# Fitting a nanobody to the charged surface of PaREP6

A surface crowded with glutamate and arginine poses an awkward chemical problem. Charged side chains are comfortable in water, and a binder that covers them has to make up for the water it displaces. PaREP6, a protein from the TACK group of archaea, has many such residues, with nonpolar ones scattered among them.

The target sequence was: MERTVEELREYEEEAREIRKRRANWDFINSQSPRIRAALIYYIEKGDLRIAQKLSGLPLEDFREMLRRAGIPTTYF

The starting binder was a 116-residue nanobody: QLQLVESGGGLVQAGGSMRLSCAASGTLDDYRLGWHRQAPGKQRELVAKILLDITSYDDSVKGRFTISRDNTKNTVYLQMNSLKVEDTAVYYCAARSVLRLGSRYWGQGTQVTVSS

The predicted pose of the binder on its target:
């Protein structure tokens, strides 16, 4: 396994852990099923565009949901 | 730009203890923090890392070294106990952003010398 690939996997795992640990799960679990699923998808995958499409919200509204849920935005 | 400055290194007898500090120029909230070391003739190796409250150690230091941080002081520490001659190295503080790929910062290093 190449060092660069291993480092990217570690980075992704650490970012997922931060998103998961900072998330307000009471807020997430109180949302509609569609919004809840989109927020959980972002926590697990970190893919803003796919999560935003799943939510059915415009991008800025989805970003606001992430802020309210306490989920930091990560770039990979 | 995050700047890191190590302190606390020096000469210590085997079996002794030493605490390294790494002061940061800004908040450490979204960083994986770590200590690396490089002994003469060897590659730099990760010794300990901390992300939030999750710590991990190289097997060679497990049980003897403790990494910790104080977010109010923007400082990360390495407590080194039961020091061995094999721990002699330059110790480097490192911070890696977990929110932005490619944001990694290193200190200048501090020498730790363990004498028998």
């Amino acid at each position: 396994m190449e060092r660069t690939v291993e480092e990217l996997r570690e980075y992704e795992e650490e970012a997922r852990e931060i998103r998961k640990r900072r998330a307000n799960w009471d807020f997430i679990n109180s949302q509609s099923p569609r919004i809840r699923a989109a927020l959980i998808y972002y926590i697990e995958k970190g893919d803003l565009r796919i999560a935003q499409k799943l939510s059915g919200l415009p991008l800025e509204d989805f970003r606001e949901m992430l802020r309210r849920a306490g989920i930091p935005t990560t770039y990979f | 730009q995050l700047q890191l400055v190590e302190s606390g290194g020096g000469l210590v007898q085997a079996g002794g203890s030493m605490r390294l500090s790494c002061a940061a120029s800004g908040t450490l909230d979204d960083y994986r923090l770590g200590w690396h070391r490089q002994a003469p003739g060897k590659q730099r190796e990760l010794v300990a890392k901390i992300l939030l409250d999750i710590t991990s150690y190289d097997d060679s230091v497990k049980g003897r070294f403790t990494i910790s941080r104080d977010n109010t002081k923007n400082t990360v520490y390495l407590q080194m106990n039961s020091l061995k001659v094999e721990d002699t190295a330059v110790y480097y503080c490192a911070a890696r952003s977990v929110l932005r790929l490619g944001s990694r910062y290193w200190g200048q290093g501090t020498q730790v010398t363990v004498s028998s």

A script chose the swaps, and each mutant was compared with the reference, meaning the best design so far. All structures and binding outcomes were computational estimates, and none was measured. Nanobody residues are numbered sequentially, without an antibody numbering scheme, and CDR1, CDR2 and CDR3 are its binding loops.

## p.Val98Asn

This swap put a polar amide in place of CDR3's Val98, whose contacts were unknown because the starting design had no reliable placement on the target. Following p.Val98Asn, the complex showed impaired predicted binding. The mutant could not be placed reliably either, so no contacts explained the loss.

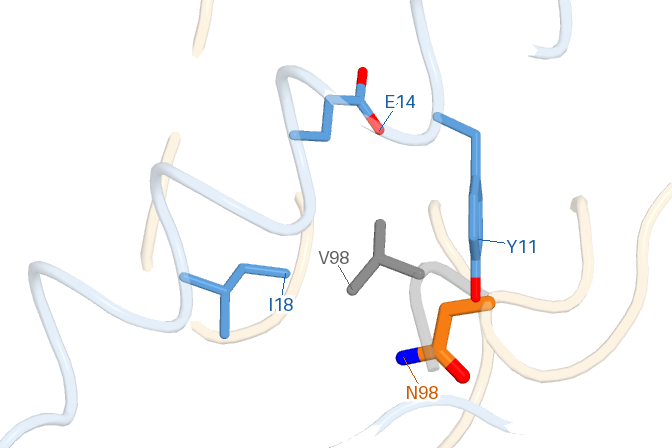
Binder swap p.Val98Asn, with the old side chain in gray, the new one in orange, and target Tyr11, Glu14 and Ile18 in blue. In every panel, a dashed line is a polar contact in that particular model; the text goes by what most predictions agree on, which may be fewer bonds.

## p.Leu99Phe

Neighboring Leu99, also without known contacts, became phenylalanine. Predicted binding strength seemed higher than for the reference, and the swap was kept.

A defined binding pose emerged. Phe99 lay against target Ala15, Ile18 and Arg19 and the tail residues Pro72, Thr73 and Thr74, while its backbone hydrogen-bonded to that of target Tyr75. The broad ring probably helped by bridging the target's helix and tail.

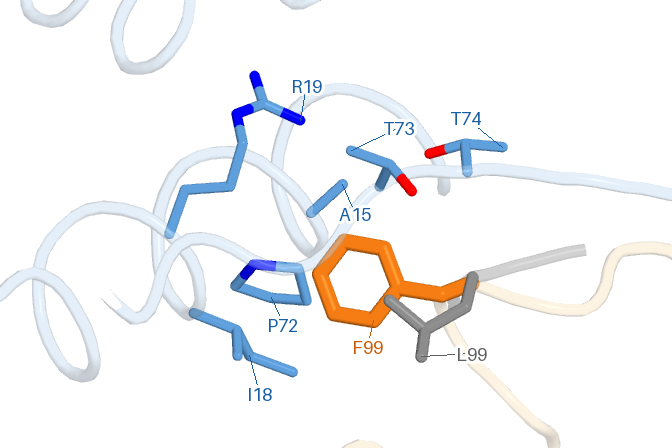
Binder swap p.Leu99Phe with target Ala15, Ile18, Arg19, Pro72, Thr73 and Thr74.

## p.Phe99Met

Methionine replaced the ring lying between helix and tail. In simulations, this mutant was predicted to bind far less favorably than the reference. It had no dependable pose, suggesting that a flexible nonpolar chain could not stand in for a flat, rigid ring.

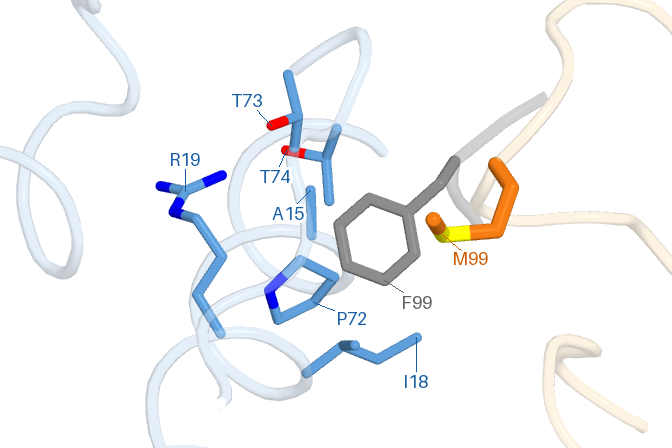
Binder swap p.Phe99Met with target Ala15, Ile18, Pro72 and Thr74.

## p.Leu51Trp/p.Asp53Tyr/p.Gly102Ile

All of these swaps added bulk. In CDR2, Leu51 had rested on target Glu14 and Ile18, and Asp53 had formed a salt bridge with target Arg21. CDR3's Gly102 had grazed target Arg3.

The predicted binding outlook was strongly negative, and the pose became uncertain. Crowding or the loss of the acid could have been responsible, but the swaps were not tested separately.

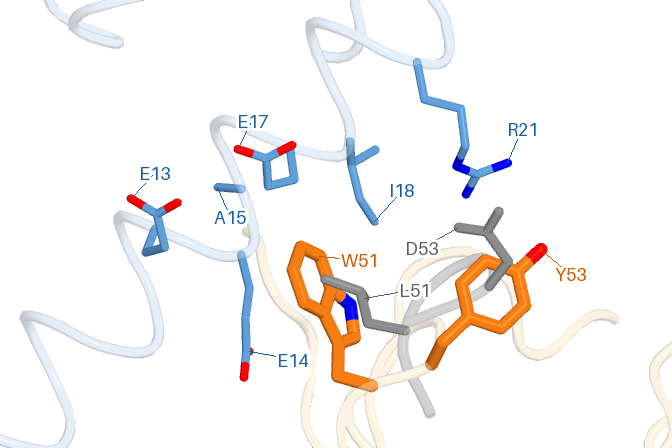
Binder swaps p.Leu51Trp/p.Asp53Tyr with target Glu14, Glu17, Ile18 and Arg21.

## p.Leu51His

Here Leu51 alone changed, offering histidine to target Glu14 and Ile18. Following the swap, modelled binding was severely impaired, with no trustworthy placement. A polar ring probably made a poor partner for isoleucine and the carbon stem of glutamate.

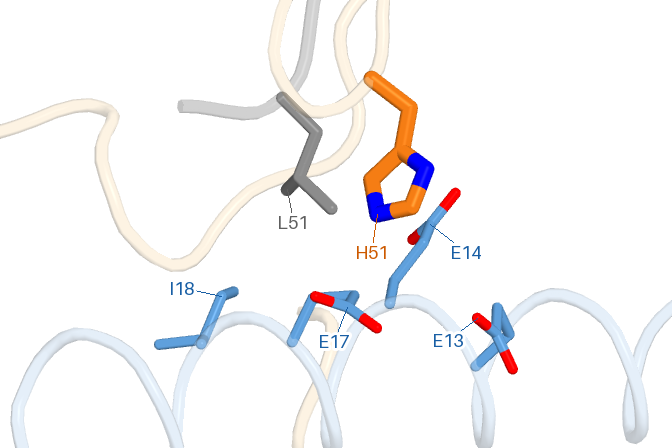
Binder swap p.Leu51His with target Glu13, Glu14, Glu17 and Ile18.

## p.Leu101Ile

CDR3's Leu101 had contacted target Tyr11, Thr74 and Phe76 and shared a backbone hydrogen bond with Tyr75. With isoleucine there, computed binding strength seemed higher, and this mutant became the reference.

Ile101 retained those contacts and also reached target Arg3. Branching closer to the backbone may have improved the fit or steadied the loop.

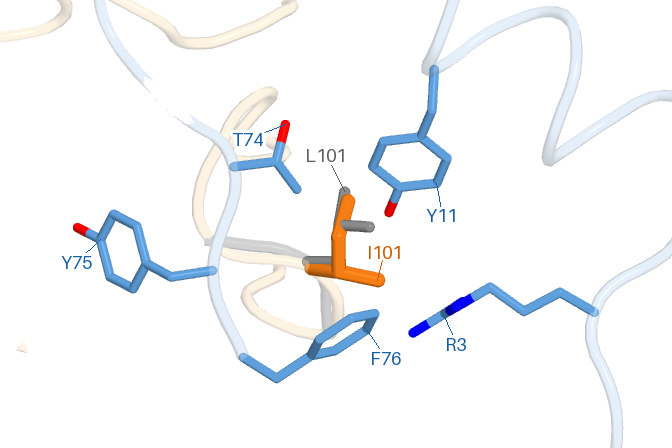
Binder swap p.Leu101Ile with target Arg3, Tyr11, Thr74, Tyr75 and Phe76.

## p.Asp53Glu/p.Ser97Asn

Binder Asp53, paired with target Arg21, became the longer glutamate, while CDR3's Ser97, which only brushed target Tyr11, became asparagine. In simulations, the mutant was predicted to bind more favorably than the reference, and both swaps were carried forward.

Glu53 kept the salt bridge, Asn97 remained marginal, and binder Leu51 gained contact with target Glu17. The longer acid might have let CDR2 settle closer, though neither swap could be credited alone.

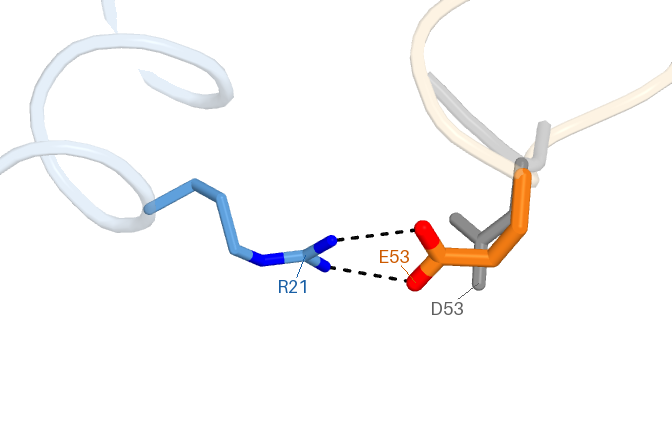
Binder swap p.Asp53Glu with target Arg21.

## p.Arg32Asn/p.Leu51Phe/p.Ser103Glu

Each loop received a swap. CDR1's Arg32 had leaned on target Glu14 and formed a salt bridge with it, Leu51 had covered target Glu14, Glu17 and Ile18, and Ser103 had no lasting partner. The predicted binding outlook was positive, and all three swaps entered the reference.

Asn32 hydrogen-bonded to target Glu14, Phe51 covered the same patch as leucine, and Glu103 stayed unengaged. Binder Leu52 lost target Ile18, and Phe99 lost target Thr73. A nonpolar ring at position 51 may have fitted better, but the contacts did not establish the source of the gain.

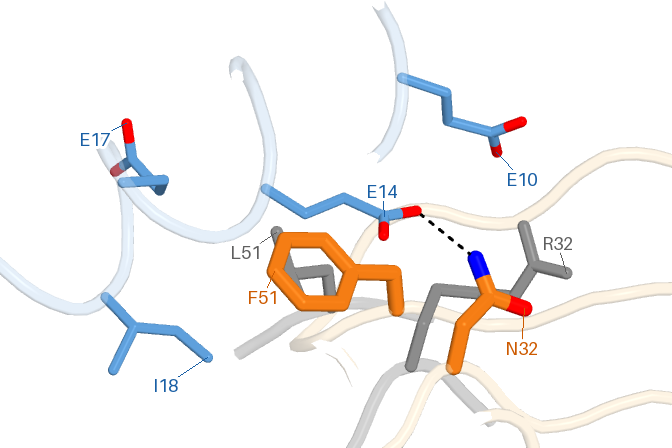
Binder swaps p.Arg32Asn/p.Leu51Phe with target Glu10, Glu14, Glu17 and Ile18.

## p.Phe99Leu

Binder Phe99, now touching target Ala15, Ile18, Pro72 and Thr74, reverted to leucine. Following this swap, the complex showed impaired predicted binding.

Leu99 kept the backbone bond to target Tyr75 but missed Ala15 and Thr74. Binder Asn32 gained a hydrogen bond to target Glu10, while Asp29 lost its bond to target Arg22 and Val98 lost target Ala15. Leucine apparently filled the space less completely.

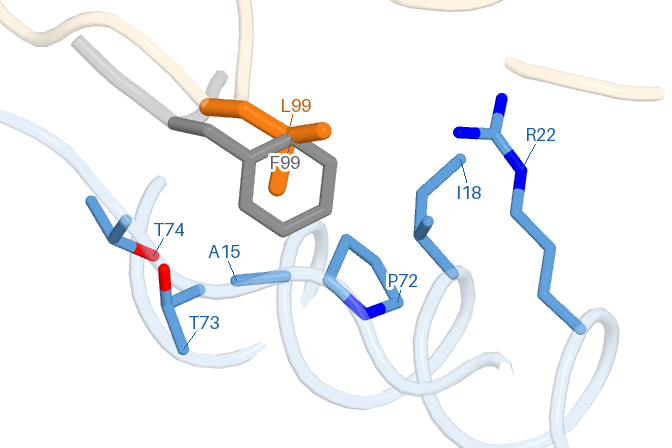
Binder swap p.Phe99Leu with target Ala15, Ile18, Pro72 and Thr74.

## p.Val98Arg

Arginine replaced binder Val98, which had nestled against target Glu14 and Ala15. Predicted binding strength seemed far lower than for the reference.

The pose shifted, leaving Arg98 against target Tyr75. Among other rearrangements, binder Lys49 and Glu53 gained salt bridges to target Glu14 and Arg22, respectively, while binder Asp29 and Asp30 let go of Arg22. Arginine was probably too long and polar for valine's spot.

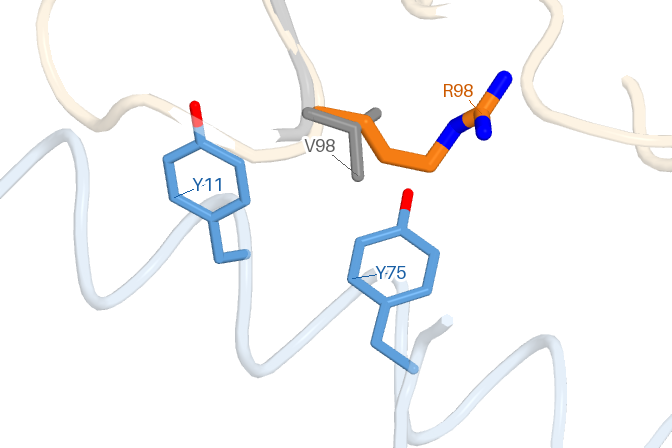
Binder swap p.Val98Arg with target Tyr11 and Tyr75, the old binder superimposed on the new pose.

## p.Arg96Phe

CDR3's Arg96, which formed salt bridges with target Glu10 and Glu14 and lay along Tyr11, became phenylalanine. In simulations, the mutant was predicted to bind far less favorably and had no reliable pose. A ring might have suited the tyrosine, but it offered no charge to the glutamates, which likely mattered more.

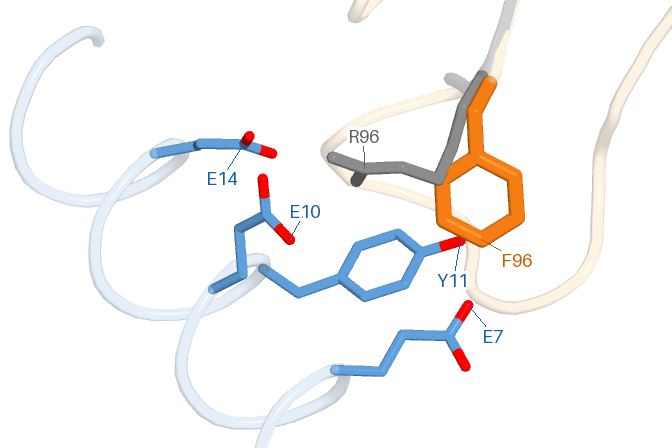
Binder swap p.Arg96Phe, overlaid on the earlier pose, with target Glu7, Glu10, Tyr11 and Glu14.

## p.Asn32Tyr/p.Leu52Ile/p.Ile101Val

Before these swaps, Asn32 had hydrogen-bonded to target Glu14, Leu52 had touched target Glu17 and Arg21, and Ile101 had engaged target Tyr11 and the tail. The computed binding outlook was strongly negative.

The nanobody sat differently. Tyr32 met target Thr74, Tyr75 and Phe76, hydrogen-bonding to the Thr74 backbone, while Ile52 kept only target Arg21 and Val101 only target Thr74. The bulky tyrosine may have redirected the binder, though no swap was isolated.

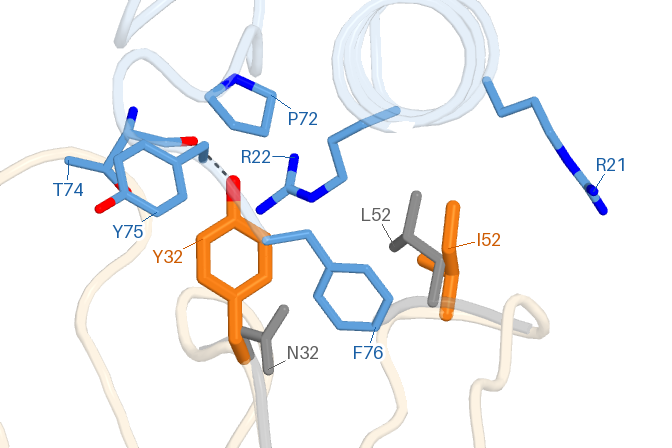
Binder swaps p.Asn32Tyr/p.Leu52Ile with target Arg21, Thr74, Tyr75 and Phe76, the old binder superimposed on the new pose.

## p.Ser56Asp/p.Phe99Leu/p.Arg104Glu

Acids replaced CDR2's Ser56 and CDR3's Arg104, neither in regular contact with the target, and leucine replaced Phe99 between helix and tail. Following these swaps, modelled binding was impaired.

The acids found no stable partners, Leu99 missed target Thr74, and binder Val98 lost target Ala15. The resemblance to p.Phe99Leu alone pointed to the missing ring.

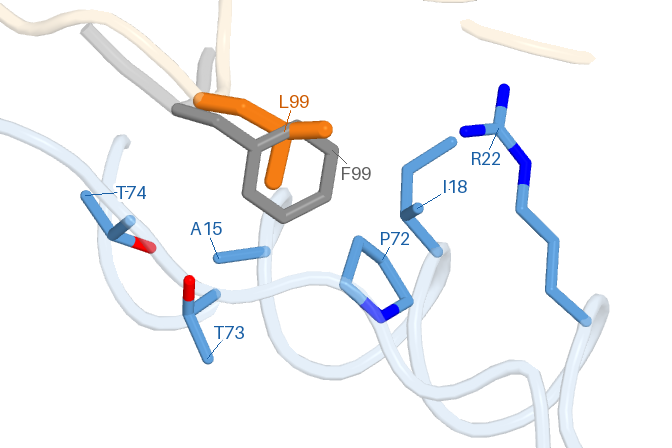
Binder swap p.Phe99Leu with target Ala15, Ile18, Arg22, Pro72 and Thr74.

## p.Lys49Asn

CDR2's Lys49, a salt-bridge partner of target Glu10, became asparagine. Predicted binding strength seemed about level with the reference, which kept its lysine.

Asn49 made no persistent contact. The bridge was apparently dispensable, perhaps because binder Arg96 also paired with that glutamate.

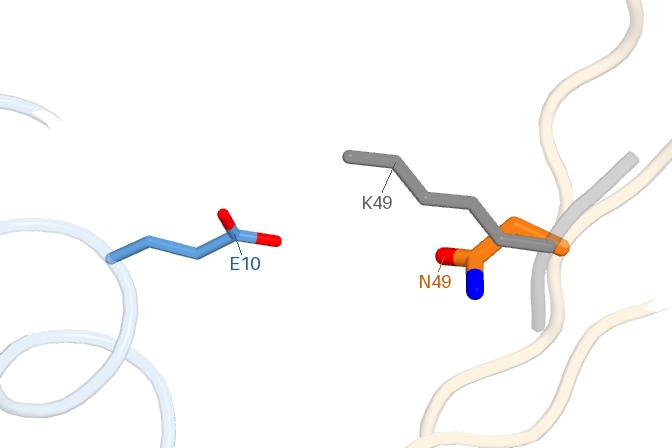
Binder swap p.Lys49Asn with target Glu10.

## p.Ile101Arg

Arginine replaced binder Ile101 amid target Tyr11, Thr74 and Phe76. From simulations, this mutant was expected to bind less favorably than the reference.

Arg101 kept those neighbors and the backbone bond to target Tyr75, although binder Asp29 lost its bond to target Arg22. The local contacts did not explain the decline, but partly burying a charge may have been costly.

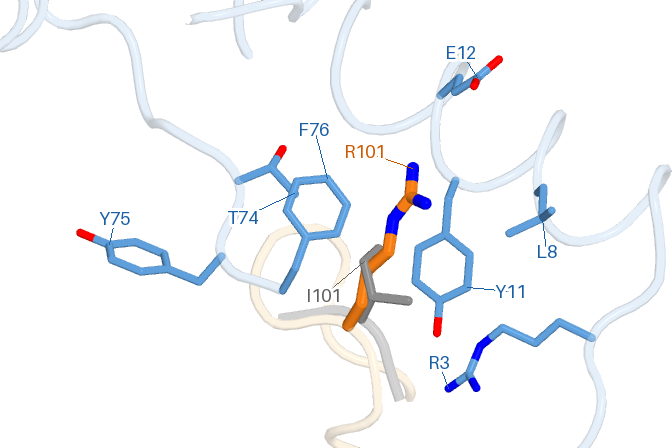
Binder swap p.Ile101Arg with target Tyr11, Thr74, Tyr75 and Phe76.

## p.Val98His

Histidine took binder Val98's place beside target Glu14 and Ala15. The predicted binding outlook was strongly negative, and no convincing pose remained. Together with the asparagine and arginine results, this suggested a preference for a compact, nonpolar side chain.

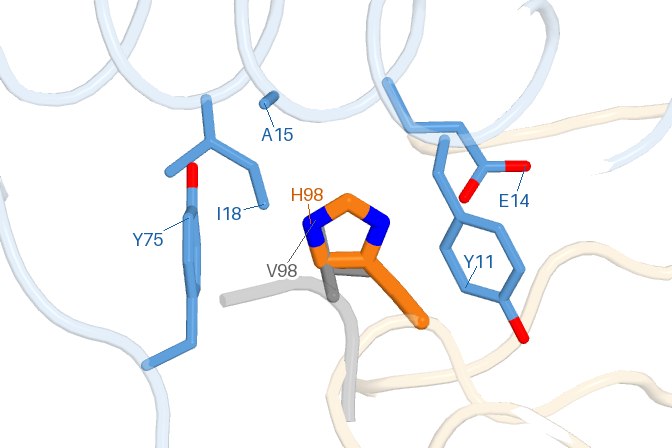
Binder swap p.Val98His with target Tyr11, Glu14, Ala15, Ile18 and Tyr75.

## p.Asp30Asn/p.Asn32Gln/p.Phe99Leu

In CDR1, Asp30 had formed a salt bridge with target Arg22 and Asn32 a hydrogen bond with target Glu14, while CDR3's Phe99 spanned helix and tail. Following these swaps, the complex showed impaired computed binding.

Asn30 held target Arg22 by a hydrogen bond, and Gln32 switched to target Glu10. Leu99 missed target Ile18 and Thr74, and Val98 lost target Ala15. Removing the ring could have sufficed, leaving the effect of the CDR1 swaps unclear.

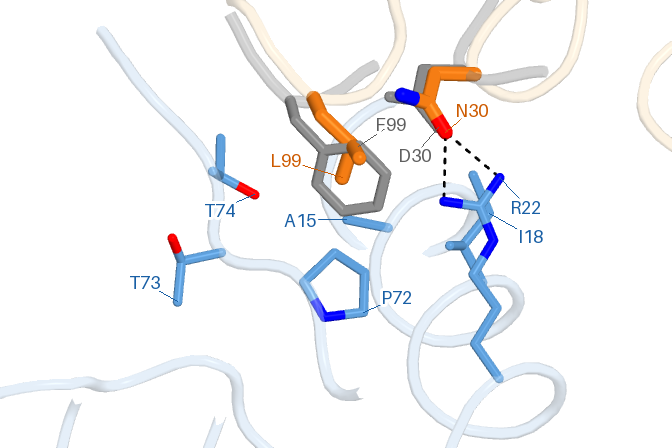
Binder swaps p.Asp30Asn/p.Phe99Leu with target Ala15, Ile18, Arg22 and Pro72.

## p.Asn32Arg/p.Phe99Leu

Two starting residues returned, replacing Asn32 beside target Glu14 and Phe99 between helix and tail. Predicted binding strength seemed lower than for the reference.

Arg32 formed a salt bridge with target Glu10 and rested on Glu14. Leu99 kept only target Pro72 and the Tyr75 backbone bond, and Val98 again lost target Ala15. The added charge pair apparently could not offset the sparser packing.

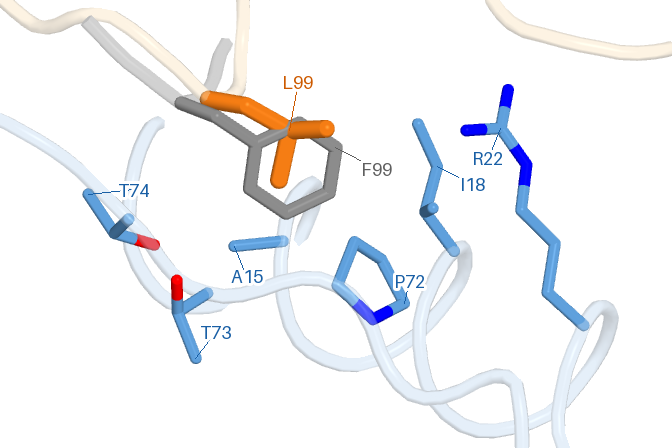
Binder swap p.Phe99Leu with target Ala15, Ile18, Pro72, Thr73 and Thr74.

## p.Leu52Thr

Threonine replaced CDR2's Leu52, which had lain across target Glu17 and Arg21. In simulations, the mutant was predicted to bind far less favorably than the reference. Thr52 reached only Arg21, and was probably too short and polar to cover the carbon stems of both charged residues.

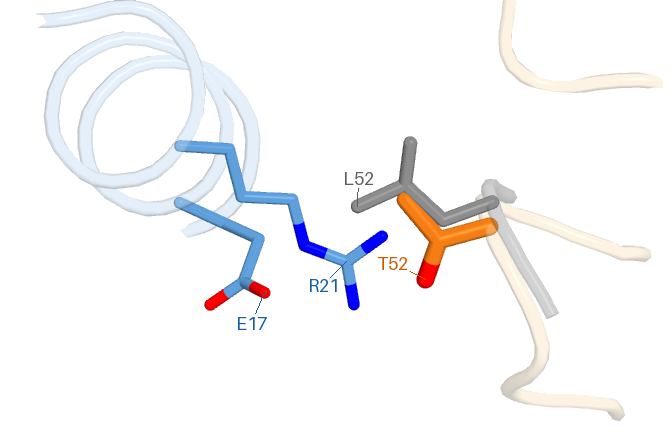
Binder swap p.Leu52Thr with target Glu17 and Arg21.

## The resulting design

The best design carried p.Arg32Asn/p.Leu51Phe/p.Asp53Glu/p.Ser97Asn/p.Leu99Phe/p.Leu101Ile/p.Ser103Glu. It was predicted to bind far better than the starting nanobody, through a confidently modelled interface.

Its sequence was: QLQLVESGGGLVQAGGSMRLSCAASGTLDDYNLGWHRQAPGKQRELVAKIFLEITSYDDSVKGRFTISRDNTKNTVYLQMNSLKVEDTAVYYCAARNVFRIGERYWGQGTQVTVSS

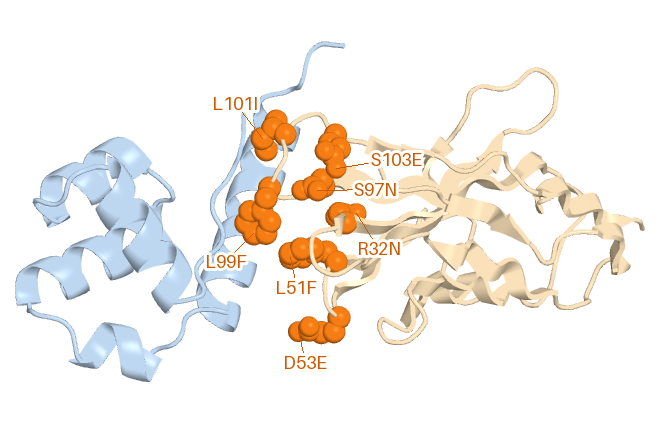
The whole final complex, with the target in pale blue, the binder in pale orange, and side chains changed from the start as orange spheres.

## What PaREP6 wants from a binder

The predictions favored a CDR3 that joined the target's helix to its tail and hydrogen-bonded to the Tyr75 backbone. That meant an aromatic ring at binder position 99, a compact nonpolar residue at 98, and isoleucine at 101, against target Tyr11 and Phe76. In CDR2, the favored design covered target Ile18 and the stems of nearby charged residues with Phe51 and Leu52.

Charges mattered unevenly. Binder Arg96, facing target Glu10 and Glu14, appeared critical, whereas Lys49 was expendable. Acids at binder positions 30 and 53 met target Arg22 and Arg21, and a small amide at 32 met target Glu14, though their separate contributions were not established.

The predictions argued against leucine or methionine at 99, polar or bulky residues at 98, histidine at 51, threonine at 52, arginine at 101, and trading the charge at 96 for a ring. Even on this highly charged target, they favored close nonpolar packing, with complementary charges placed around it.